Point mutations in a minibinder for a putative nickel-responsive regulator

The target was a putative nickel-responsive regulator from bacteria, or possibly one domain of it: MKTTRFGVSMDGSLLAGLDALVRRKRYPNRSEAIRDLVRGALVEREWDAARGDVIGVLVIVYDHRRRELSSQLLTREHRHPGGILTTLHLHLDRDNCLETKVIRGKPAAVRAIADELMSMKGVKYGRLIPATAGKKLR

The starting binder was a helical protein of 80 residues: SQEEKDAIVGKEILAAVQAIAFLIAYGDENMTKESFIKALEETLDFLDVLAEKAKNNPKLLRKVEALQKIAKAKKAQLEQ

Structure prediction before any mutation:
Amino acid sequence: MKTTRFGVSMDGSLLAGLDALVRRKRYPNRSEAIRDLVRGALVEREWDAARGDVIGVLVIVYDHRRRELSSQLLTREHRHPGGILTTLHLHLDRDNCLETKVIRGKPAAVRAIADELMSMKGVKYGRLIPATAGKKLR
Amino acid sequence: SQEEKDAIVGKEILAAVQAIAFLIAYGDENMTKESFIKALEETLDFLDVLAEKAKNNPKLLRKVEALQKIAKAKKAQLEQ
């Protein structure tokens, strides 16, 4: 897929805010943070047009050695019965697991589940990706 | 029912799409070649199960086969 580059001018205070977000959310760089913000806005627009349940795919990477984390993820998922439809689990290396979770619900509920899981201690990476409903995308 | 089983396979396909997308974006710079190949093999094993579940549903089977092609191509590239 092609990558296009562009420049952005920002007030110093806004740029400081972006850099704080990069640190807080552990983005590898500003470009990744900006891409996530743009994707989030596009997801929000797509989901705002939805009249019922939506589908999101949560991607998380977490420390495999933290046995408590697997149990805690499962406990948190049980708080949302019927919301997490399926999970694919892969081993990336000795230390890290990748899970992709398909979440269904109203947009706010999907975001809430995803935020809860991504915020758990030991989760190193997390991103919520909309799955298209098909009706809105022509 | 078969409709319920097909719906489950559809969701599993969505999970597999994002796993492959992550591996392609992440693996070259962050995984050893050996670990990356093993993760792709795990993904292909999962896709083989999905292909069997989808064998009588052409729309689902085509989606699974497209994912298999992508994962196999990346694996072949790594094995060069």

The site lay mainly on the target's β-strands, where nonpolar residues such as Val57, Val59, Leu88, Leu92 and Ile129 sat among the polar Thr86, His91, Thr100 and Arg104. The binder met this surface chiefly with helix 1, supported by a loop and helix 2. All structures and effects described here came from computational prediction, not measurement, and real binding may differ.

(1) The first design had lysine in place of Glu12, a residue in binder helix 1 that grazed target Thr86. The mutation pushed predicted binding sharply downward. No reliable placement on the target emerged, so the lysine's contacts were unknown. The longer, oppositely charged side chain may have been a poor partner for the threonine hydroxyl, to which glutamate can offer a hydrogen bond acceptor. The starting binder remained the current lead.

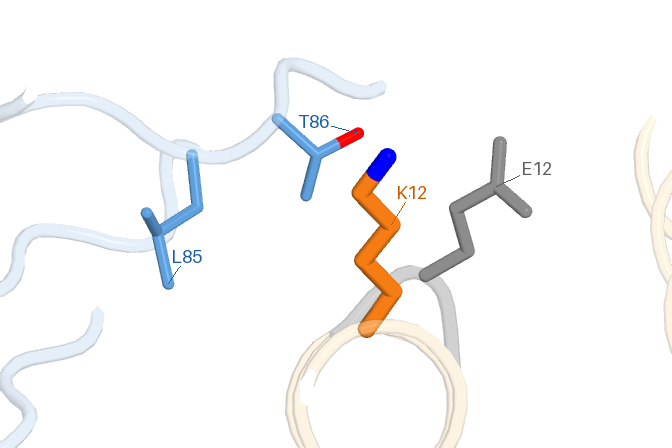
Lysine in place of Glu12 near target Leu85 and Thr86, with the old side chain gray, the new one orange and target residues blue. Here and below, any dashes link polar atoms that lie close in one sampled model; a bond that most other predictions lack is treated as absent in the text.

(2) Tyrosine was put in place of Glu42 in binder helix 2. The glutamate had rested against target His91 and hydrogen-bonded to both its side chain and its backbone. This design was predicted to bind far worse than the current lead, and its position on the target was uncertain. A bulky, neutral phenol probably could not reproduce the hydrogen bonds of the carboxylate.

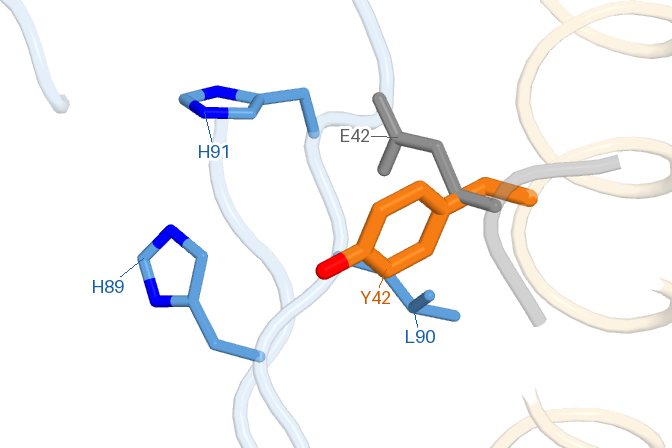
Tyrosine in place of Glu42, with target His89, Leu90 and His91.

(3) The next design carried arginine in place of Leu14, which reached from binder helix 1 just as far as target Ile55, Val57, Val102 and Ala131. The mutation greatly weakened computed binding and left no dependable model of the complex. Those neighbours were all nonpolar, so the likely cost was bringing a large, charged group into a patch with little to compensate for its lost water.

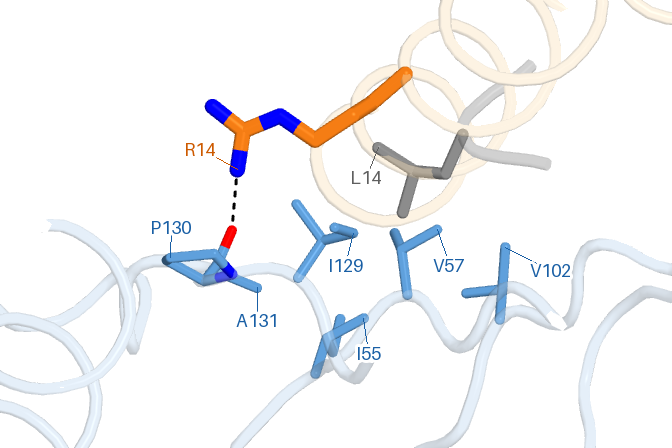
Arginine in place of Leu14, with target Ile55, Val57, Val102 and Ala131.

(4) Tyrosine was tried in place of Met31, a binder loop residue lying against target Leu92. This change in the binder weakened predicted binding severely, and the new contacts could not be assigned. Methionine can bend to fit around a leucine, whereas the rigid, wider ring may not have found room.

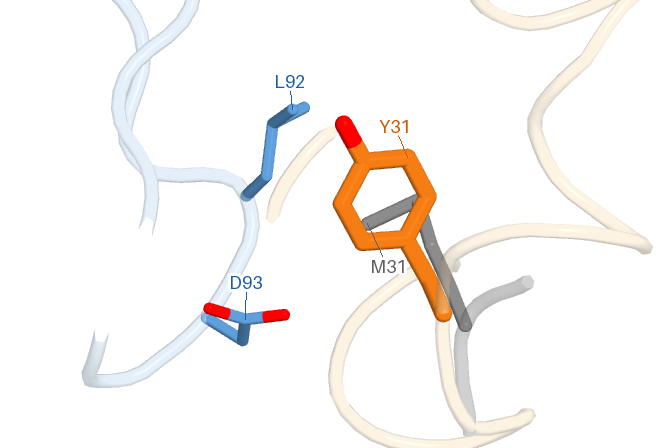
Tyrosine in place of Met31, overlaid on the earlier design's pose, with target Leu92 and Asp93.

(5) Another design had histidine in place of Glu42, the binder's hydrogen-bonding partner for target His91. By prediction, it was a much worse binder than the current lead, with no well-defined docking arrangement. Histidine and tyrosine can both form hydrogen bonds, so their shared result suggested that the charge or geometry of the carboxylate mattered more than polarity alone.

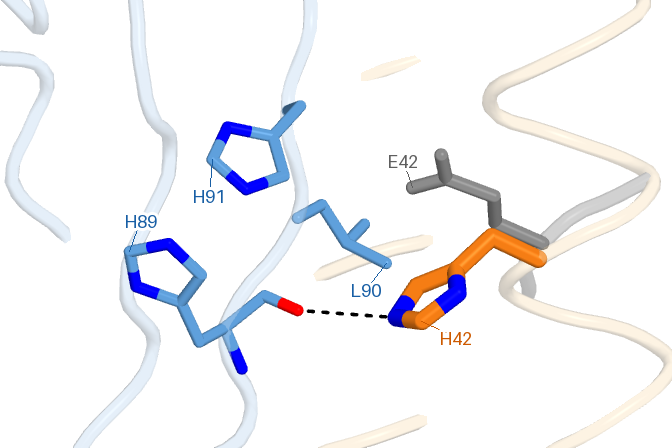
Histidine in place of Glu42, with target His89, Leu90 and His91.

(6) Methionine was put in place of Gln18, which lay across target Val57 and Ile129 from binder helix 1. The mutation drove modelled binding steeply downward, and the binder could not be placed with confidence. The earlier contacts did not explain this, since methionine would ordinarily suit such nonpolar neighbours.

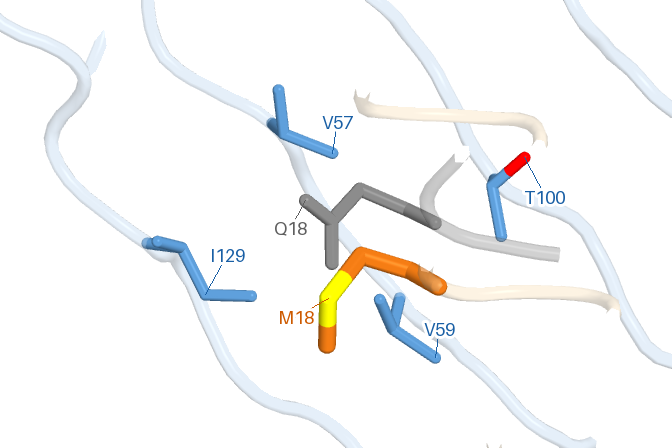
Methionine in place of Gln18, with target Val57, Val59, Thr100 and Ile129.

(7) This design had phenylalanine in place of Leu23, a residue of binder helix 1 in light contact with target Leu90 and Leu92. The variant was expected to bind far less well than the current lead. Its interface was too uncertain to interpret, but the ring may have exceeded the space available. A light contact need not mean that a cavity is waiting to be filled.

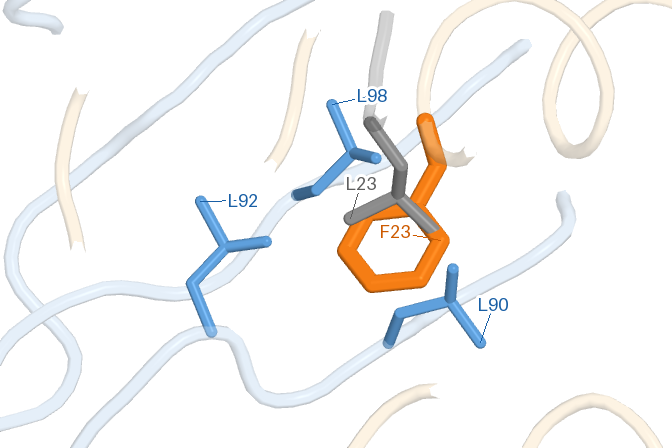
Phenylalanine in place of Leu23, overlaid on the earlier design's pose, with target Leu90, Leu92 and Leu98.

(8) Phenylalanine was put in place of Ala39, which brushed target Leu90 and His91 from binder helix 2. The mutation greatly weakened predicted binding, and no trustworthy complex resulted. The small alanine perhaps allowed the helix to approach the target strand in a way that a large side chain disturbed.

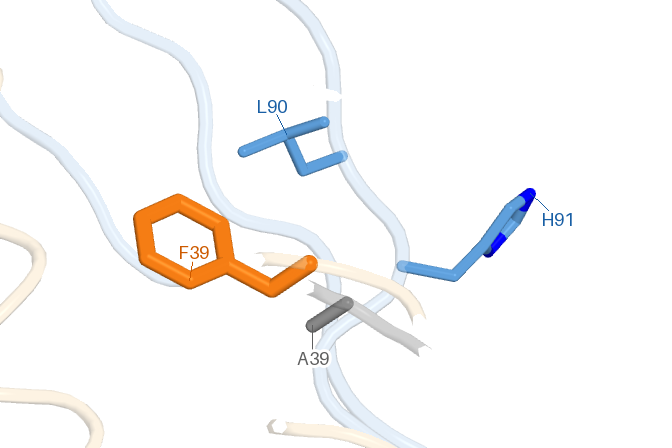
Phenylalanine in place of Ala39, with target Leu90 and His91.

(9) The next design carried leucine in place of Phe22. This ring on binder helix 1 had nestled among target Val59, Val61, Leu92, Leu98 and Tyr125. The change in the binder weakened computed binding by a wide margin and left its orientation unresolved. Leucine kept the nonpolar character but was probably too small to cover so broad a patch.

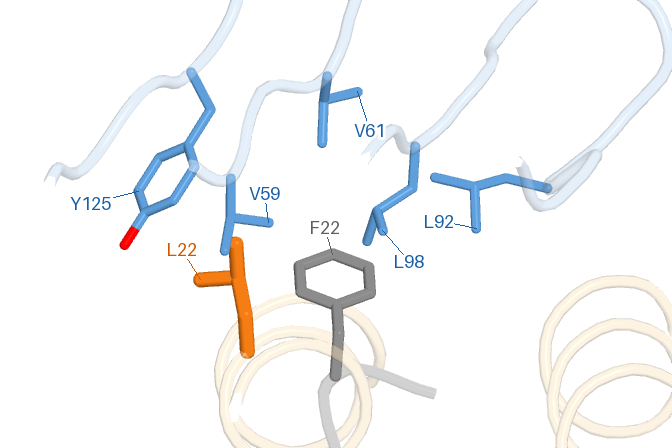
Leucine in place of Phe22, with target Val59, Val61, Leu92, Leu98 and Tyr125.

(10) Isoleucine was then tried in place of binder Phe22, facing the same nonpolar patch on the target. The prediction was a far poorer binder, without a reliable set of contacts. Isoleucine is less suited to helices than leucine, but because both fared badly, loss of the large, flat ring was the simpler explanation. The starting binder was still the current lead.

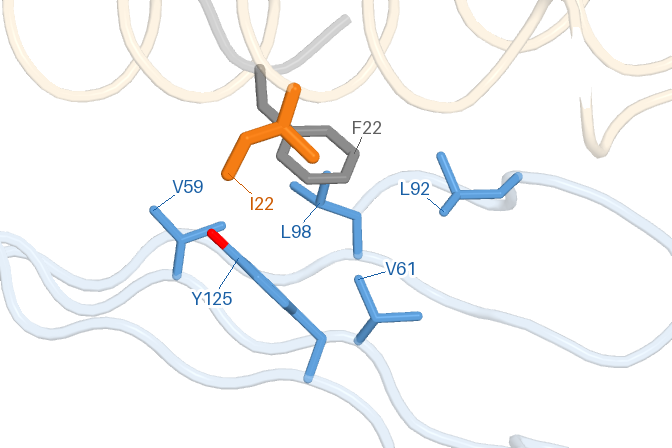
Isoleucine in place of Phe22, with target Val59, Val61, Leu92, Leu98 and Tyr125.

(11) Lysine was put in place of Val17, a residue of binder helix 1 with no consistent target contact. The mutation pushed predicted binding sharply upward, and this design became the current lead. The lysine only grazed target Met1, too little to explain the gain. It may have acted indirectly, since lysine favors a helix and tolerates exposure to water better than valine. Subsequent designs kept Lys17.

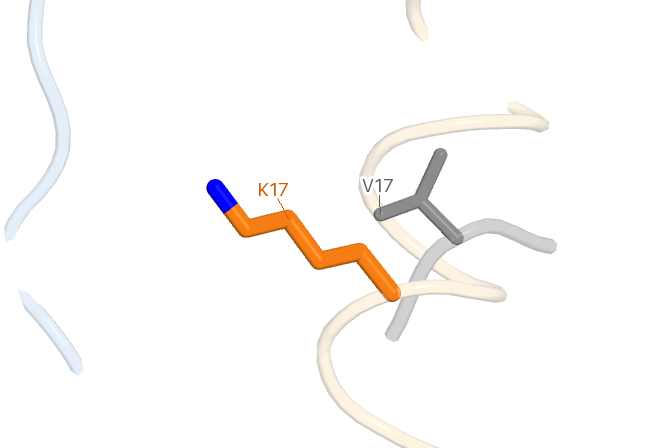
Lysine in place of Val17, with no target residue near enough to be drawn.

(12) This design had leucine in place of Ala25, which lay in binder helix 1 just within reach of target Pro28, Asn29 and Glu32. The variant was predicted to bind far worse than the current lead, and no convincing arrangement of the chains emerged. A larger nonpolar side chain may have crowded this partly polar edge of the site.

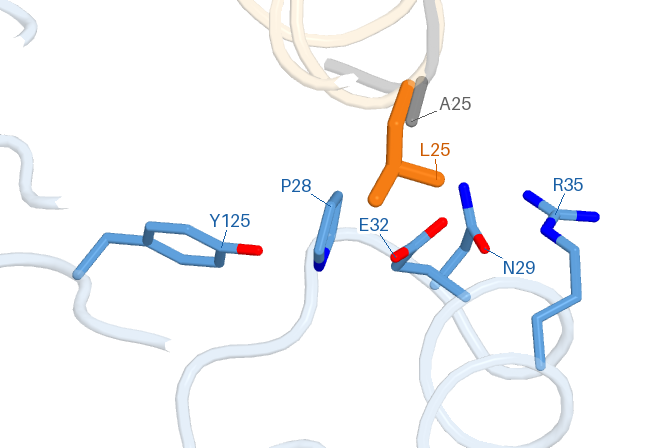
Leucine in place of Ala25, overlaid on the earlier design's pose, with target Pro28, Asn29, Glu32, Arg35 and Tyr125.

(13) Arginine was put in place of Lys63, a residue of binder helix 3 that brushed target Leu137. The mutation left modelled binding about the same and was not carried forward. Arginine made only glancing contact with target Lys136 and Leu137. Exchanging one long, positive side chain for another at the periphery probably altered little.

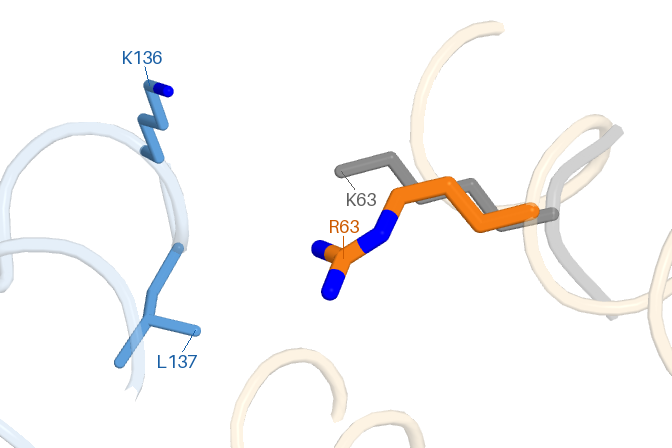
Arginine in place of Lys63, with target Lys136 and Leu137.

(14) The next design had alanine in place of Lys11, which rested on target Leu85 and Val102 from binder helix 1. This change strengthened predicted binding, and the design became the current lead. Alanine kept the contact with target Val102 while the binder shifted. Binder Glu4 gained a salt bridge to target Arg104, binder Ile8 settled against target Leu85, and binder Glu12 hydrogen-bonded to target Thr86. In exchange, binder Gln18 lost its packing against target Val57, binder Phe22 lost that against target Val59, and binder Glu42 lost its hydrogen bond to the backbone of target His91. The smaller side chain probably let helix 1 seat differently. Removing the charge may also have helped, since the lysine had been close to the positive target Arg104 in the starting complex.

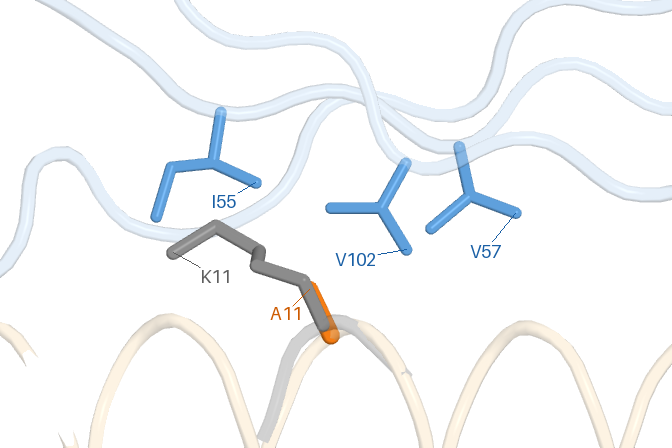
Alanine in place of Lys11, with the old binder overlaid on the new pose beside target Ile55, Val57 and Val102.

(15) Phenylalanine in place of Ala39 was now tried in the binder carrying Ala11 and Lys17, where Ala39 still lightly touched target Leu90 and His91. By prediction, this was a much worse binder than the current lead. The ring did pack against both residues, but binder Glu12 lost its packing against target Val102. Together with design 8, this suggested that bulk here disturbed the wider fit even when it added local contact.

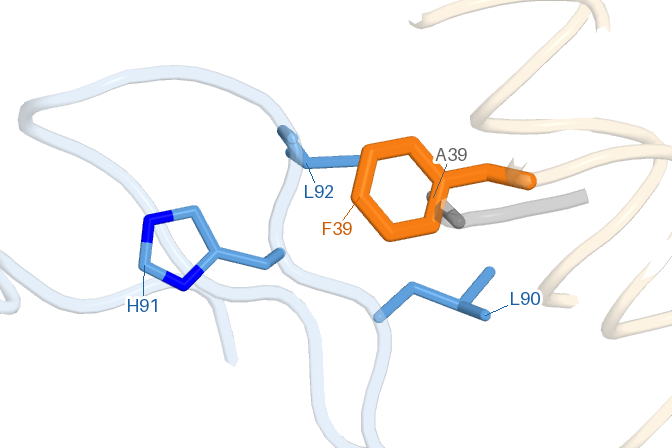
Phenylalanine in place of Ala39, with target Leu90, His91 and Leu92.

(16) Lysine was put in place of Glu3, near the start of binder helix 1, where the glutamate skimmed Gly134 in a target loop. The mutation moved predicted binding little in either direction and was not kept. The lysine had no persistent target contact, which suggested that charge mattered little at this outlying position.

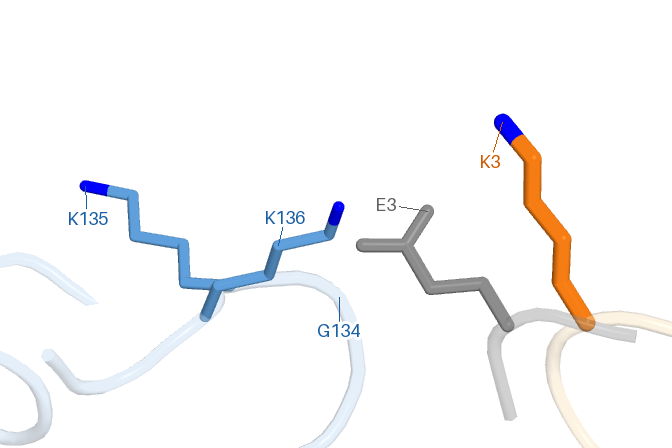
Lysine in place of Glu3, with target Gly134, Lys135 and Lys136.

The best binder overall was design 14, with lysine in place of Val17 and alanine in place of Lys11. Its interface was modelled with confidence, and its predicted binding was far better than that of the start.

Its sequence was: SQEEKDAIVGAEILAAKQAIAFLIAYGDENMTKESFIKALEETLDFLDVLAEKAKNNPKLLRKVEALQKIAKAKKAQLEQ

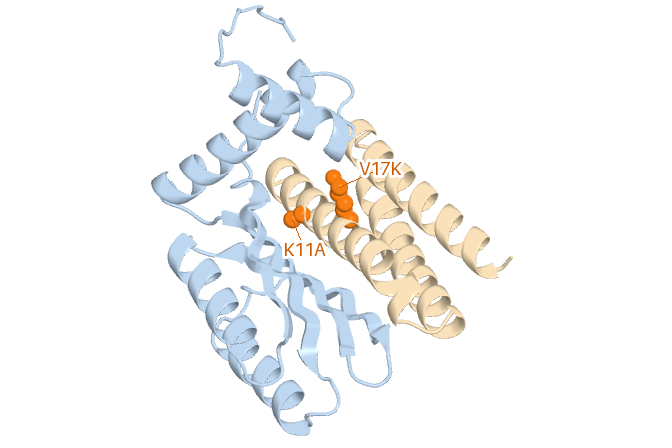
The whole final complex, with the target pale blue, the binder pale orange and the side chains that differ from the start as orange spheres.

Taken together, the predictions favored a helix laid closely along the target's nonpolar strands. At its centre, binder Phe22 covered target Val61, Leu92 and Leu98, and its aromatic ring was preferred to leucine or isoleucine. Binder Leu14, Leu23 and Met31 supplied medium-sized nonpolar side chains for target Val57, Leu90 and Leu92, respectively, while binder Gln18, against target Val59 and Ile129, was preferred to methionine. Binder Phe46 rested on target Thr86 and Leu88, although no alternative was tested there.

The favored polar contacts paired acidic binder residues with the target: Glu12 with target Thr86 and Glu4 with target Arg104. Glutamate was also preferred at binder position 42, facing target His91, at least in the starting pose. Binder Tyr26 hydrogen-bonded to target Asp93 and Asn96, and the backbone of binder Ala15 to target Thr100, though these binder positions, like Glu4, were never varied.

Elsewhere on the binder, the predictions favored small residues at positions 11, 25 and 39 and lysine over valine at 17, and were indifferent to the mutations tried at 3 and 63. They argued against positive side chains at 11, 12 and 14, and against introducing rings at 23, 31, 39 and 42.